# Mutating a nanobody against an activator of HSP90 ATPase

The target is an Actinomycetes protein annotated as an activator of HSP90 ATPase, or possibly one domain of it. The site combines helices rich in charged residues with aromatic side chains from nearby loops and a strand.

Target sequence: MAADRIEREIVVDAPQERVWAVLTEAEHVARWFGDSAEVDLRPGGKMVFGWAQYNSPDHRAVIERVEPPSFFSYRWARRSGEDPVDGNSTLVEFSLSPDGARTRLRVVESGFGRLAVSEDERGTAVKENTEGWISELGELQDYAERTSS

Starting nanobody: QVQLVESGGGLVQAGGSLKVSCAASGRTISSSNVAWFRQAPGKEREFVSGIIPFGIILYADSVKGRFTISRDNTKNTVSLQMDSLKPEDTAVYYCAAPDRYRSHYVGPEDFDYWGQGTQVTVSS

Co-folded model of the target and the binder:
């Protein structure tokens, strides 16, 4: 496998506008990823994922593209407490499209090859984030579907 | 079956250091949440540190800056290096893993597998 890219797709039994809100609104983000969030939903805006319960350093991102209700991307630092810059961050892209009354959600994470880390560390990053997306897209799906019924 | 075994506890004077380790079998640690909890006599089990999805590391406020969690995928172990120990760190330390890999922790009730614990005693 070329270790520069992760791609996952799920179908969420919720309307596209709902899934969009779950991805982009801070109070929703905090229900499926971490326990707190900040979202300044614009190109160049800050996005922050937090664990306020533990007073741990935040995970930080800068939003790149916002095309409601169908496309959202940000670049996030791999390590907590760091601002994303070249060499420490990857690009996350979410694409939403309708699937009848449901929503097709695709995530692509790329740019692992530009991380300023050893090959072993890069391989670990790809593996960890692949399993991370499997887990957290499941959490997102569960959350979005519960609140839409 | 999933089995977690802690080791490395002991008696140390305040200001000292200890390292506790959690060896897992029946589960690959690199793809699982693993957390350390502790329980002092007469108190509830409390979160100490954990590794969650995306390799994110969390610390309870009371141990931040003093404790360091690490994972050795070759040995299938998770370790907790405890520096600058204080008498209030005295507790039985447990490693735990949930059945489901996730980024939300609510408390001990979210963890399905527990080790038997290792005693850490910090004398003043």
């Amino acid at each position: 496998m070329a270790a520069d890219r992760i791609e996952r797709e799920i179908v969420v039994d919720a309307p596209q506008e709902r899934v969009w809100a779950v991805l982009t609104e801070a109070e929703h983000v905090a229900r499926w990823f971490g326990d707190s969030a900040e979202v300044d939903l614009r190109p160049g805006g800050k996005m922050v994922f937090g664990w306020a319960q533990y007073n741990s350093p935040d995970h930080r991102a800068v939003i790149e593209r916002v095309e409601p209700p169908s496309f959202f991307s940000y670049r996030w630092a791999r390590r907590s407490g760091e601002d994303p810059v070249d060499g420490n961050s990857t690009l996350v892209e979410f694409s939403l499209s309708p699937d009848g009354a449901r929503t097709r959600l695709r995530v692509v994470e790329s740019g692992f090859g530009r991380l300023a880390v050893s090959e072993d560390e890069r391989g670990t990053a790809v593996k960890e984030n692949t399993e991370g997306w499997i887990s957290e897209l499941g959490e997102l799906q569960d959350y979005a579907e519960r609140t839409s019924s | 079956q999933v089995q977690l075994v802690e080791s490395g506890g002991g008696l140390v004077q305040a200001g000292g250091s200890l390292k506790v380790s959690c060896a897992a079998s029946g589960r690959t640690i690199s793809s699982s949440n693993v957390a350390w909890f502790r329980q002092a006599p007469g108190k509830e089990r409390e979160f100490v540190s954990g590794i969650i999805p995306f390799g994110i590391i969390l610390y309870a406020d009371s141990v931040k800056g003093r404790f360091t969690i690490s994972r050795d995928n070759t040995k299938n172990t998770v370790s907790l290096q405890m520096d600058s120990l204080k008498p209030e760190d005295t507790a039985v330390y447990y490693c735990a893993a949930p059945d489901r890999y996730r980024s939300h922790y609510v408390g001990p009730e979210d963890f399905d597998y527990w080790g038997q614990g290792t005693q850490v005693t910090v004398s003043s």

The binder's CDR2 loop sets F54 among target F33, W76 and W133, and gathers I52, I56 and L58 around target W51. CDR1 meets target K127, while CDR3 runs along the helix carrying target E131, S135, E136 and E139.

Every structure and outcome here comes from computational prediction, not measurement. Each variant is compared with the template, the best design so far, and mutations always refer to the binder.

## 1. F54K, I57M and Y101T

Q: Which binds more strongly, this variant or the template?

A: The template is predicted to be stronger. Lysine at 54 gains a salt bridge to target E136 but loses target W76, and its charge probably suits these aromatic surroundings poorly. In CDR3, T101 gives up a backbone hydrogen bond to target S135, while CDR2's M57 gains one to target S56.

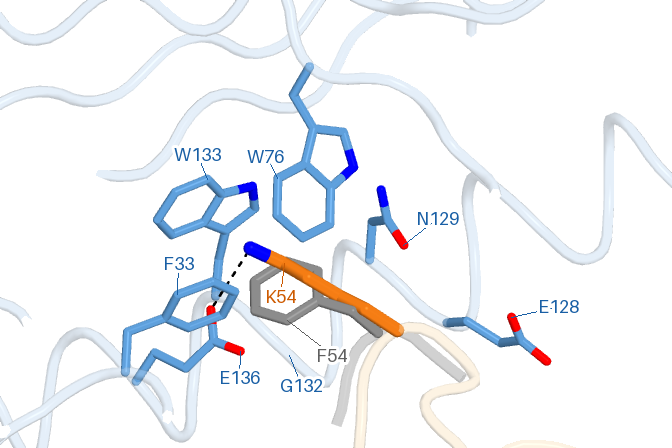
F54K beside target F33, W76, W133 and E136, with the old side chain gray, the new one orange and target residues blue. Dashes in these pictures mark polar contacts in a single prediction; only those that persist from model to model count as bonds in the text.

## 2. I52V, L58D and Y105W

Q: How do these mutations alter recognition of the target?

A: Predicted recognition worsens. V52 still touches target W51, but D58 loses it, plausibly because a short, charged side chain covers tryptophan poorly. CDR3's W105 reaches target Q53, and the whole binder shifts.

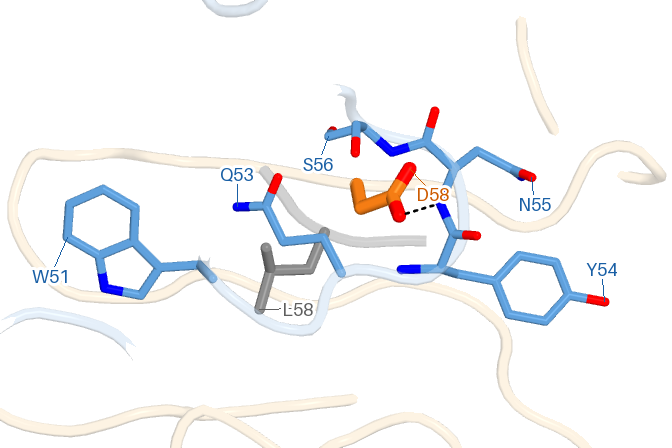
L58D near target W51 and Y54.

## 3. S30I, P98A and Y101L

Q: What's the verdict on this trio?

A: Favourable: predicted binding improves, and this becomes the template. In CDR1, I30 trades serine's hydrogen bond to target K127 for packing against target K127 and E128, whose carbon stems can accommodate a nonpolar neighbour. L101 keeps tyrosine's contacts, and position 98 still has no lasting contact. No single mutation can take the credit.

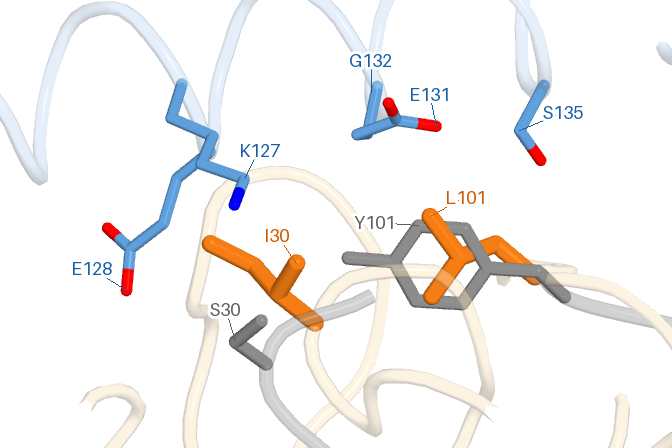
Y101L and S30I with target K127, E128, E131 and S135.

## 4. P53K and L58V

Q: How does this CDR2 pair rank against the template?

A: The template is expected to bind more strongly. Where proline only grazes the helix, K53 forms salt bridges with target E136 and E139, but binder S103 loses its hydrogen bond to that same E136. The shorter V58 also loses target W51. These losses may outweigh the new charge pairing.

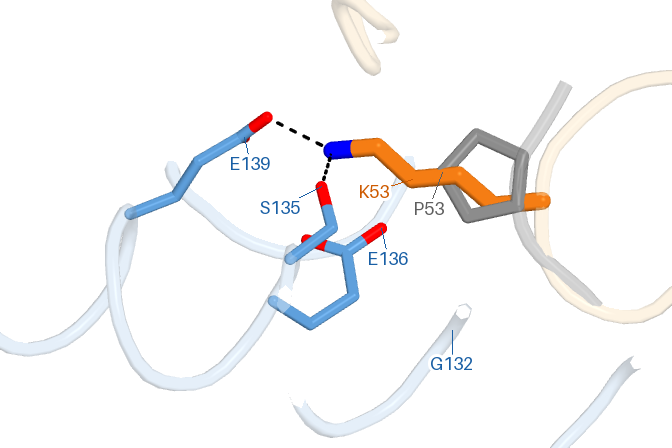
P53K beside target S135, E136 and E139.

## 5. I56P, I57W and L101M

Q: What do these mutations do to recognition?

A: Modelled recognition worsens sharply. P56 keeps target W51 but exchanges target H59 for S56 and S80, and position 57 loses its backbone hydrogen bond to target S56. Rigid proline beside bulky tryptophan may distort CDR2. M101 preserves leucine's contacts.

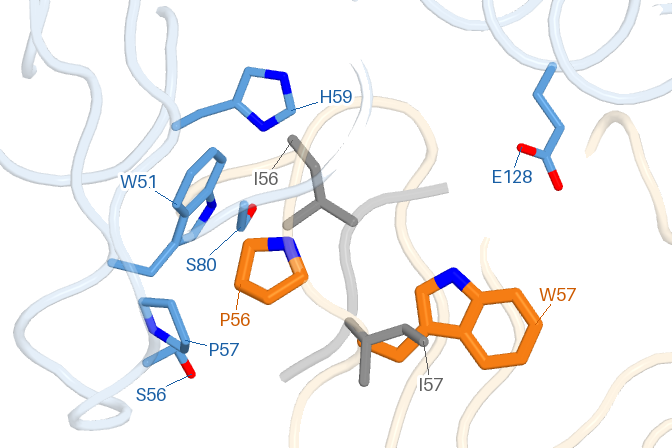
I56P and I57W near target W51, S56, H59 and S80.

## 6. F54Y and I56M

Q: What's the verdict on these two CDR2 mutations?

A: Unfavourable, with far weaker predicted binding. Tyrosine keeps phenylalanine's partners and adds a hydrogen bond to the backbone of target G132. M56 keeps isoleucine's and adds target W76. The contacts don't explain so large a drop, though the pocket may lack room for a hydroxyl.

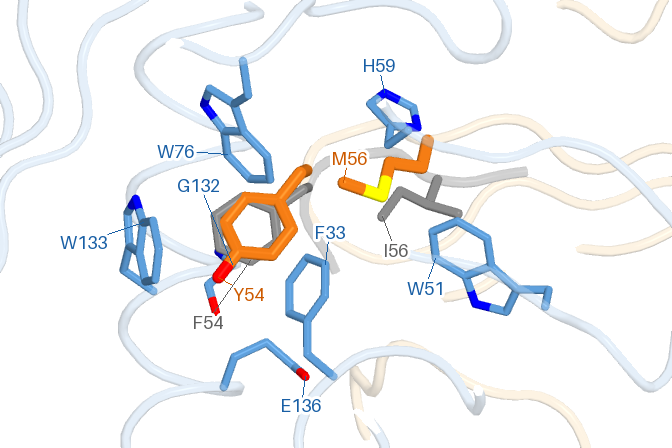
F54Y and I56M among target F33, W51, H59, W76 and G132.

## 7. I52A and L58I

Q: Does this variant or the template hold the target more tightly?

A: The template, according to the prediction. Alanine at 52 no longer reaches target W51, and I58 leaves it too, retaining only target Y54. Uncovering the tryptophan's broad nonpolar surface is a likely cost.

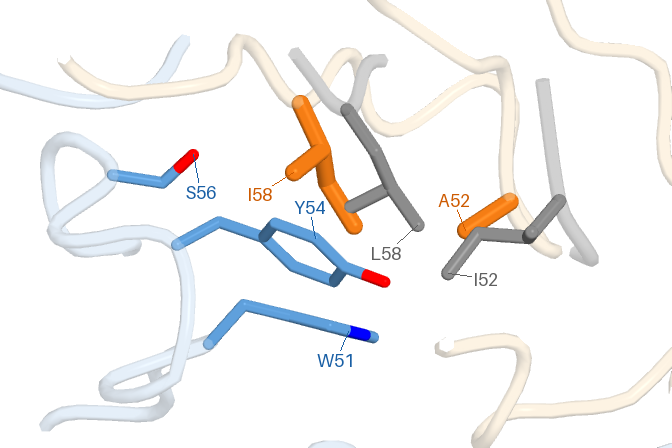
L58I and I52A with target W51 and Y54.

## 8. G55N and L58V

Q: How does recognition respond to this pair?

A: It is predicted to worsen. The new asparagine rests against target E128, which glycine only brushes, and this time V58 keeps both target W51 and Y54. However, binder I57 and Y59 lose their backbone hydrogen bonds to the target, so CDR2 may sit differently without its flexible glycine.

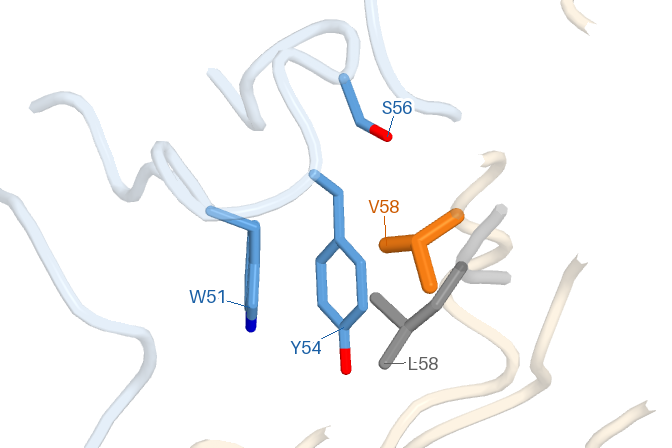
L58V beside target W51, Y54 and S56.

## 9. I30V, F54M and L101V

Q: What's the verdict on mutating all three CDRs this way?

A: Unfavourable: computed binding weakens. V30 loses target E128, M54 loses target E136, and V101 moves its packing from target E131 to S135. Flexible methionine may fill the aromatic pocket less well than a flat ring, although its effect isn't isolated.

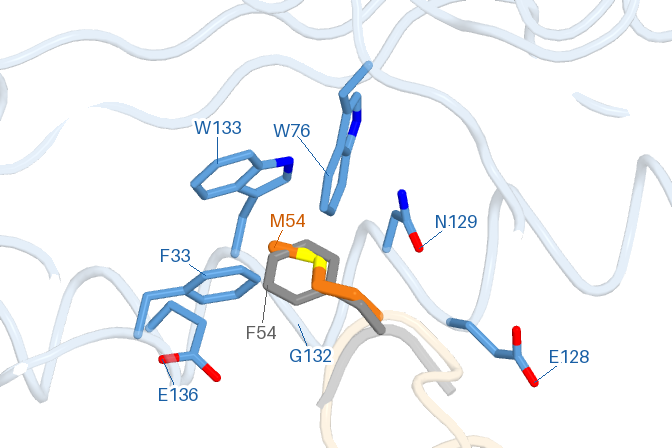
F54M among target F33, W76, W133 and E136.

## 10. F54L, L101S and S103L

Q: Ranked against the template, where does this variant fall?

A: Far behind in predicted binding. L54 stays in the pocket but loses target E136, and S101 no longer lies against target E131. In CDR3, L103 forfeits serine's hydrogen bonds to target W51 and E136, suggesting that this spot suits a small polar residue.

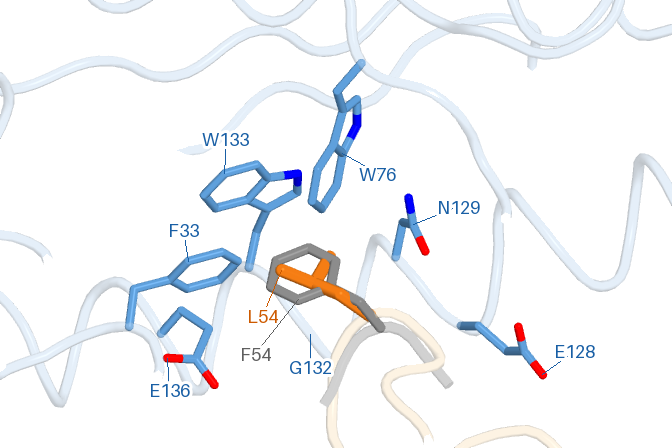
F54L among target F33, W76, W133 and E136.

## 11. P53K, L58R and Y59L

Q: How do these CDR2 mutations affect recognition?

A: Predicted recognition becomes much worse. K53 again pairs with target E136 and E139, and binder S103 again loses its bond to the former, hinting at competition for that glutamate. R58 loses target W51. L59 keeps tyrosine's hydrogen bonds, which use only its backbone.

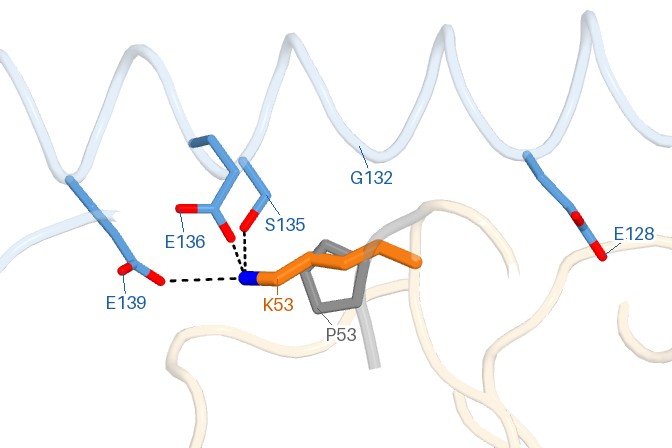
P53K near target G132, S135, E136 and E139.

## 12. I30F and I56L

Q: Which is the stronger binder, variant or template?

A: The prediction favours the template. F30 still lies against target K127 and E128, and L56 against target W51 and H59. Binder I57 and Y59 lose backbone hydrogen bonds, but the mutated residues' own contacts offer no explanation.

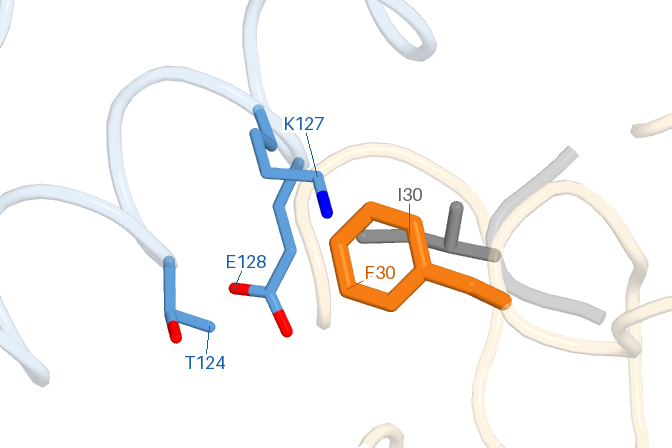
I30F beside target T124, K127 and E128.

## 13. G55F, Y59D and S103E

Q: What's the verdict on this combination?

A: Strongly unfavourable for predicted binding. E103 replaces serine's hydrogen bond to target E136 with a nearby negative charge, which probably repels it. F55 reaches target R78 and E128, but D59 loses its backbone bonds to the target loop. The binder shifts, and its I30 loses contact with the target helix.

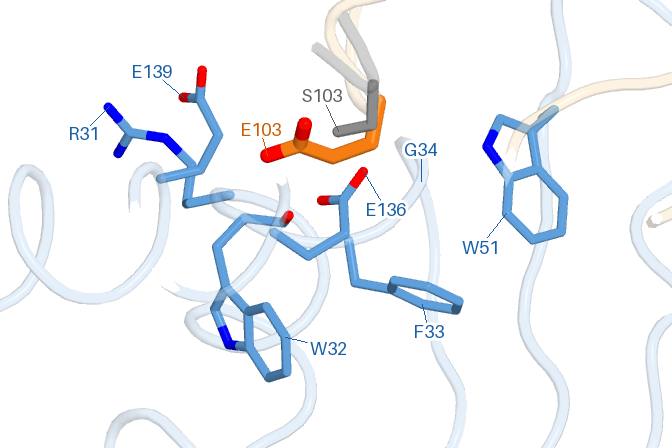
S103E with target G34, W51, E136 and E139.

## 14. R102S and H104R

Q: How does this CDR3 pair change recognition?

A: Predicted recognition improves, and the variant becomes the template. Histidine at 104 hydrogen bonds to the backbone of target G34, while the longer arginine also reaches the backbones of target A30 and R31. That may outweigh both the like charge of target R31 and position 102's lost salt bridge to target E139, though neither mutation is tested alone.

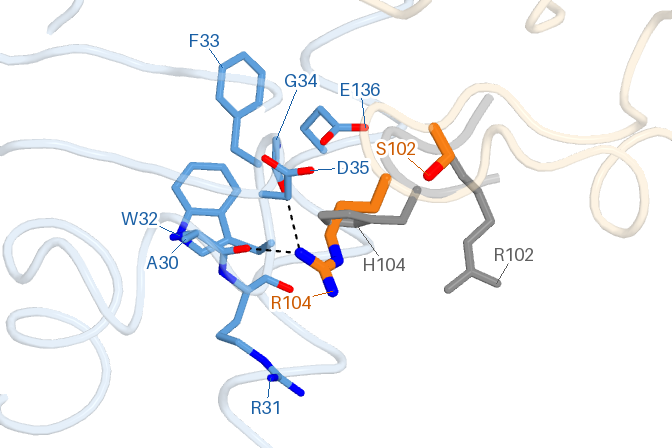
H104R and R102S with target A30, R31, W32, G34 and E136.

## 15. I30V and I56G

Q: What's the verdict on shortening these side chains?

A: Unfavourable, with weaker binding expected. V30 keeps target K127 and E128, whereas G56 has no side chain to lay against target W51 and H59. That missing packing is the likelier cause.

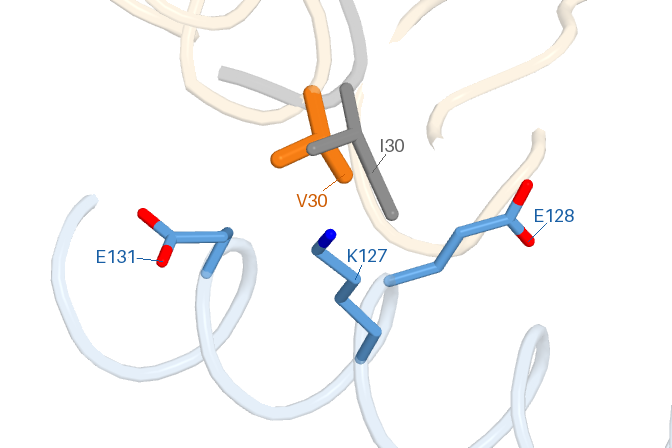
I30V beside target K127, E128 and E131.

## 16. I29L and V106L

Q: Which binds more strongly, this variant or the template?

A: Neither: their predicted binding is about equal, so the template stays. Position 29 in CDR1 has no lasting target contact either way. In CDR3, L106 still rests on target Y54, though it loses valine's backbone hydrogen bond to it.

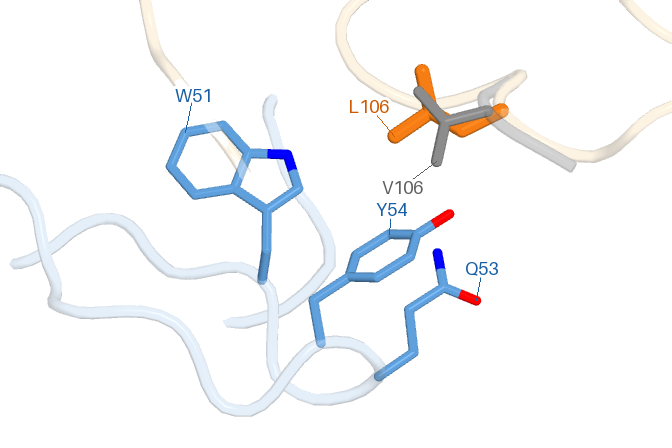
V106L near target W51, Q53 and Y54.

## What the target wants from a binder

The best design is variant 14, which carries S30I, P98A, Y101L, R102S and H104R. It is predicted to bind far better than the starting nanobody, with a confidently modelled interface.

Final sequence: QVQLVESGGGLVQAGGSLKVSCAASGRTIISSNVAWFRQAPGKEREFVSGIIPFGIILYADSVKGRFTISRDNTKNTVSLQMDSLKPEDTAVYYCAAADRLSSRYVGPEDFDYWGQGTQVTVSS

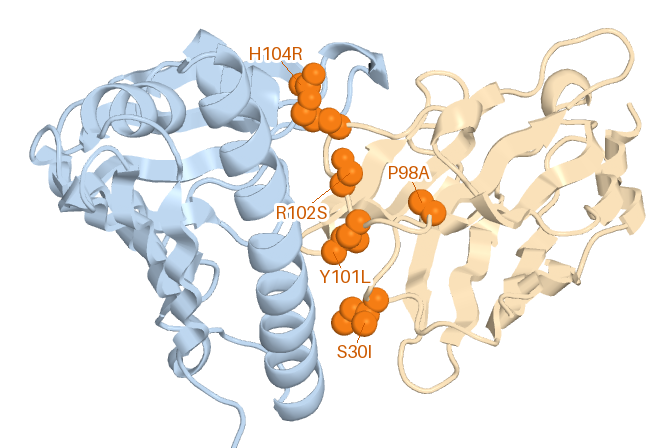
The final complex, with the target pale blue, the binder pale orange and side chains that differ from the start as orange spheres.

The predictions favour a nonpolar CDR2 core: phenylalanine at 54 among target F33, W76 and W133, with I52, I56 and L58 covering target W51. Every variant that alters this core fares worse, even with conservative replacements, although each carries several mutations. Binder F47, L58 and V106 also pack against target Y54, and framework R71 pairs with target E128.

Around the core, the favoured design has aliphatic residues on the stems of the target's charged side chains, with isoleucine at 30 and leucine at 101. It keeps a small hydrogen bond donor, serine, at 103 for target E136, and uses arginine at 104 to reach the target backbone at A30, R31 and G34.

The predictions argue against charges at binder positions 54 and 58, trimming 52 or 56, replacing G55, and putting lysine at 53 or a bulky or acidic residue at 103. New salt bridges do not rescue variants that disturb the core, so the safer course is to preserve the packing on the target's aromatics and explore the edges.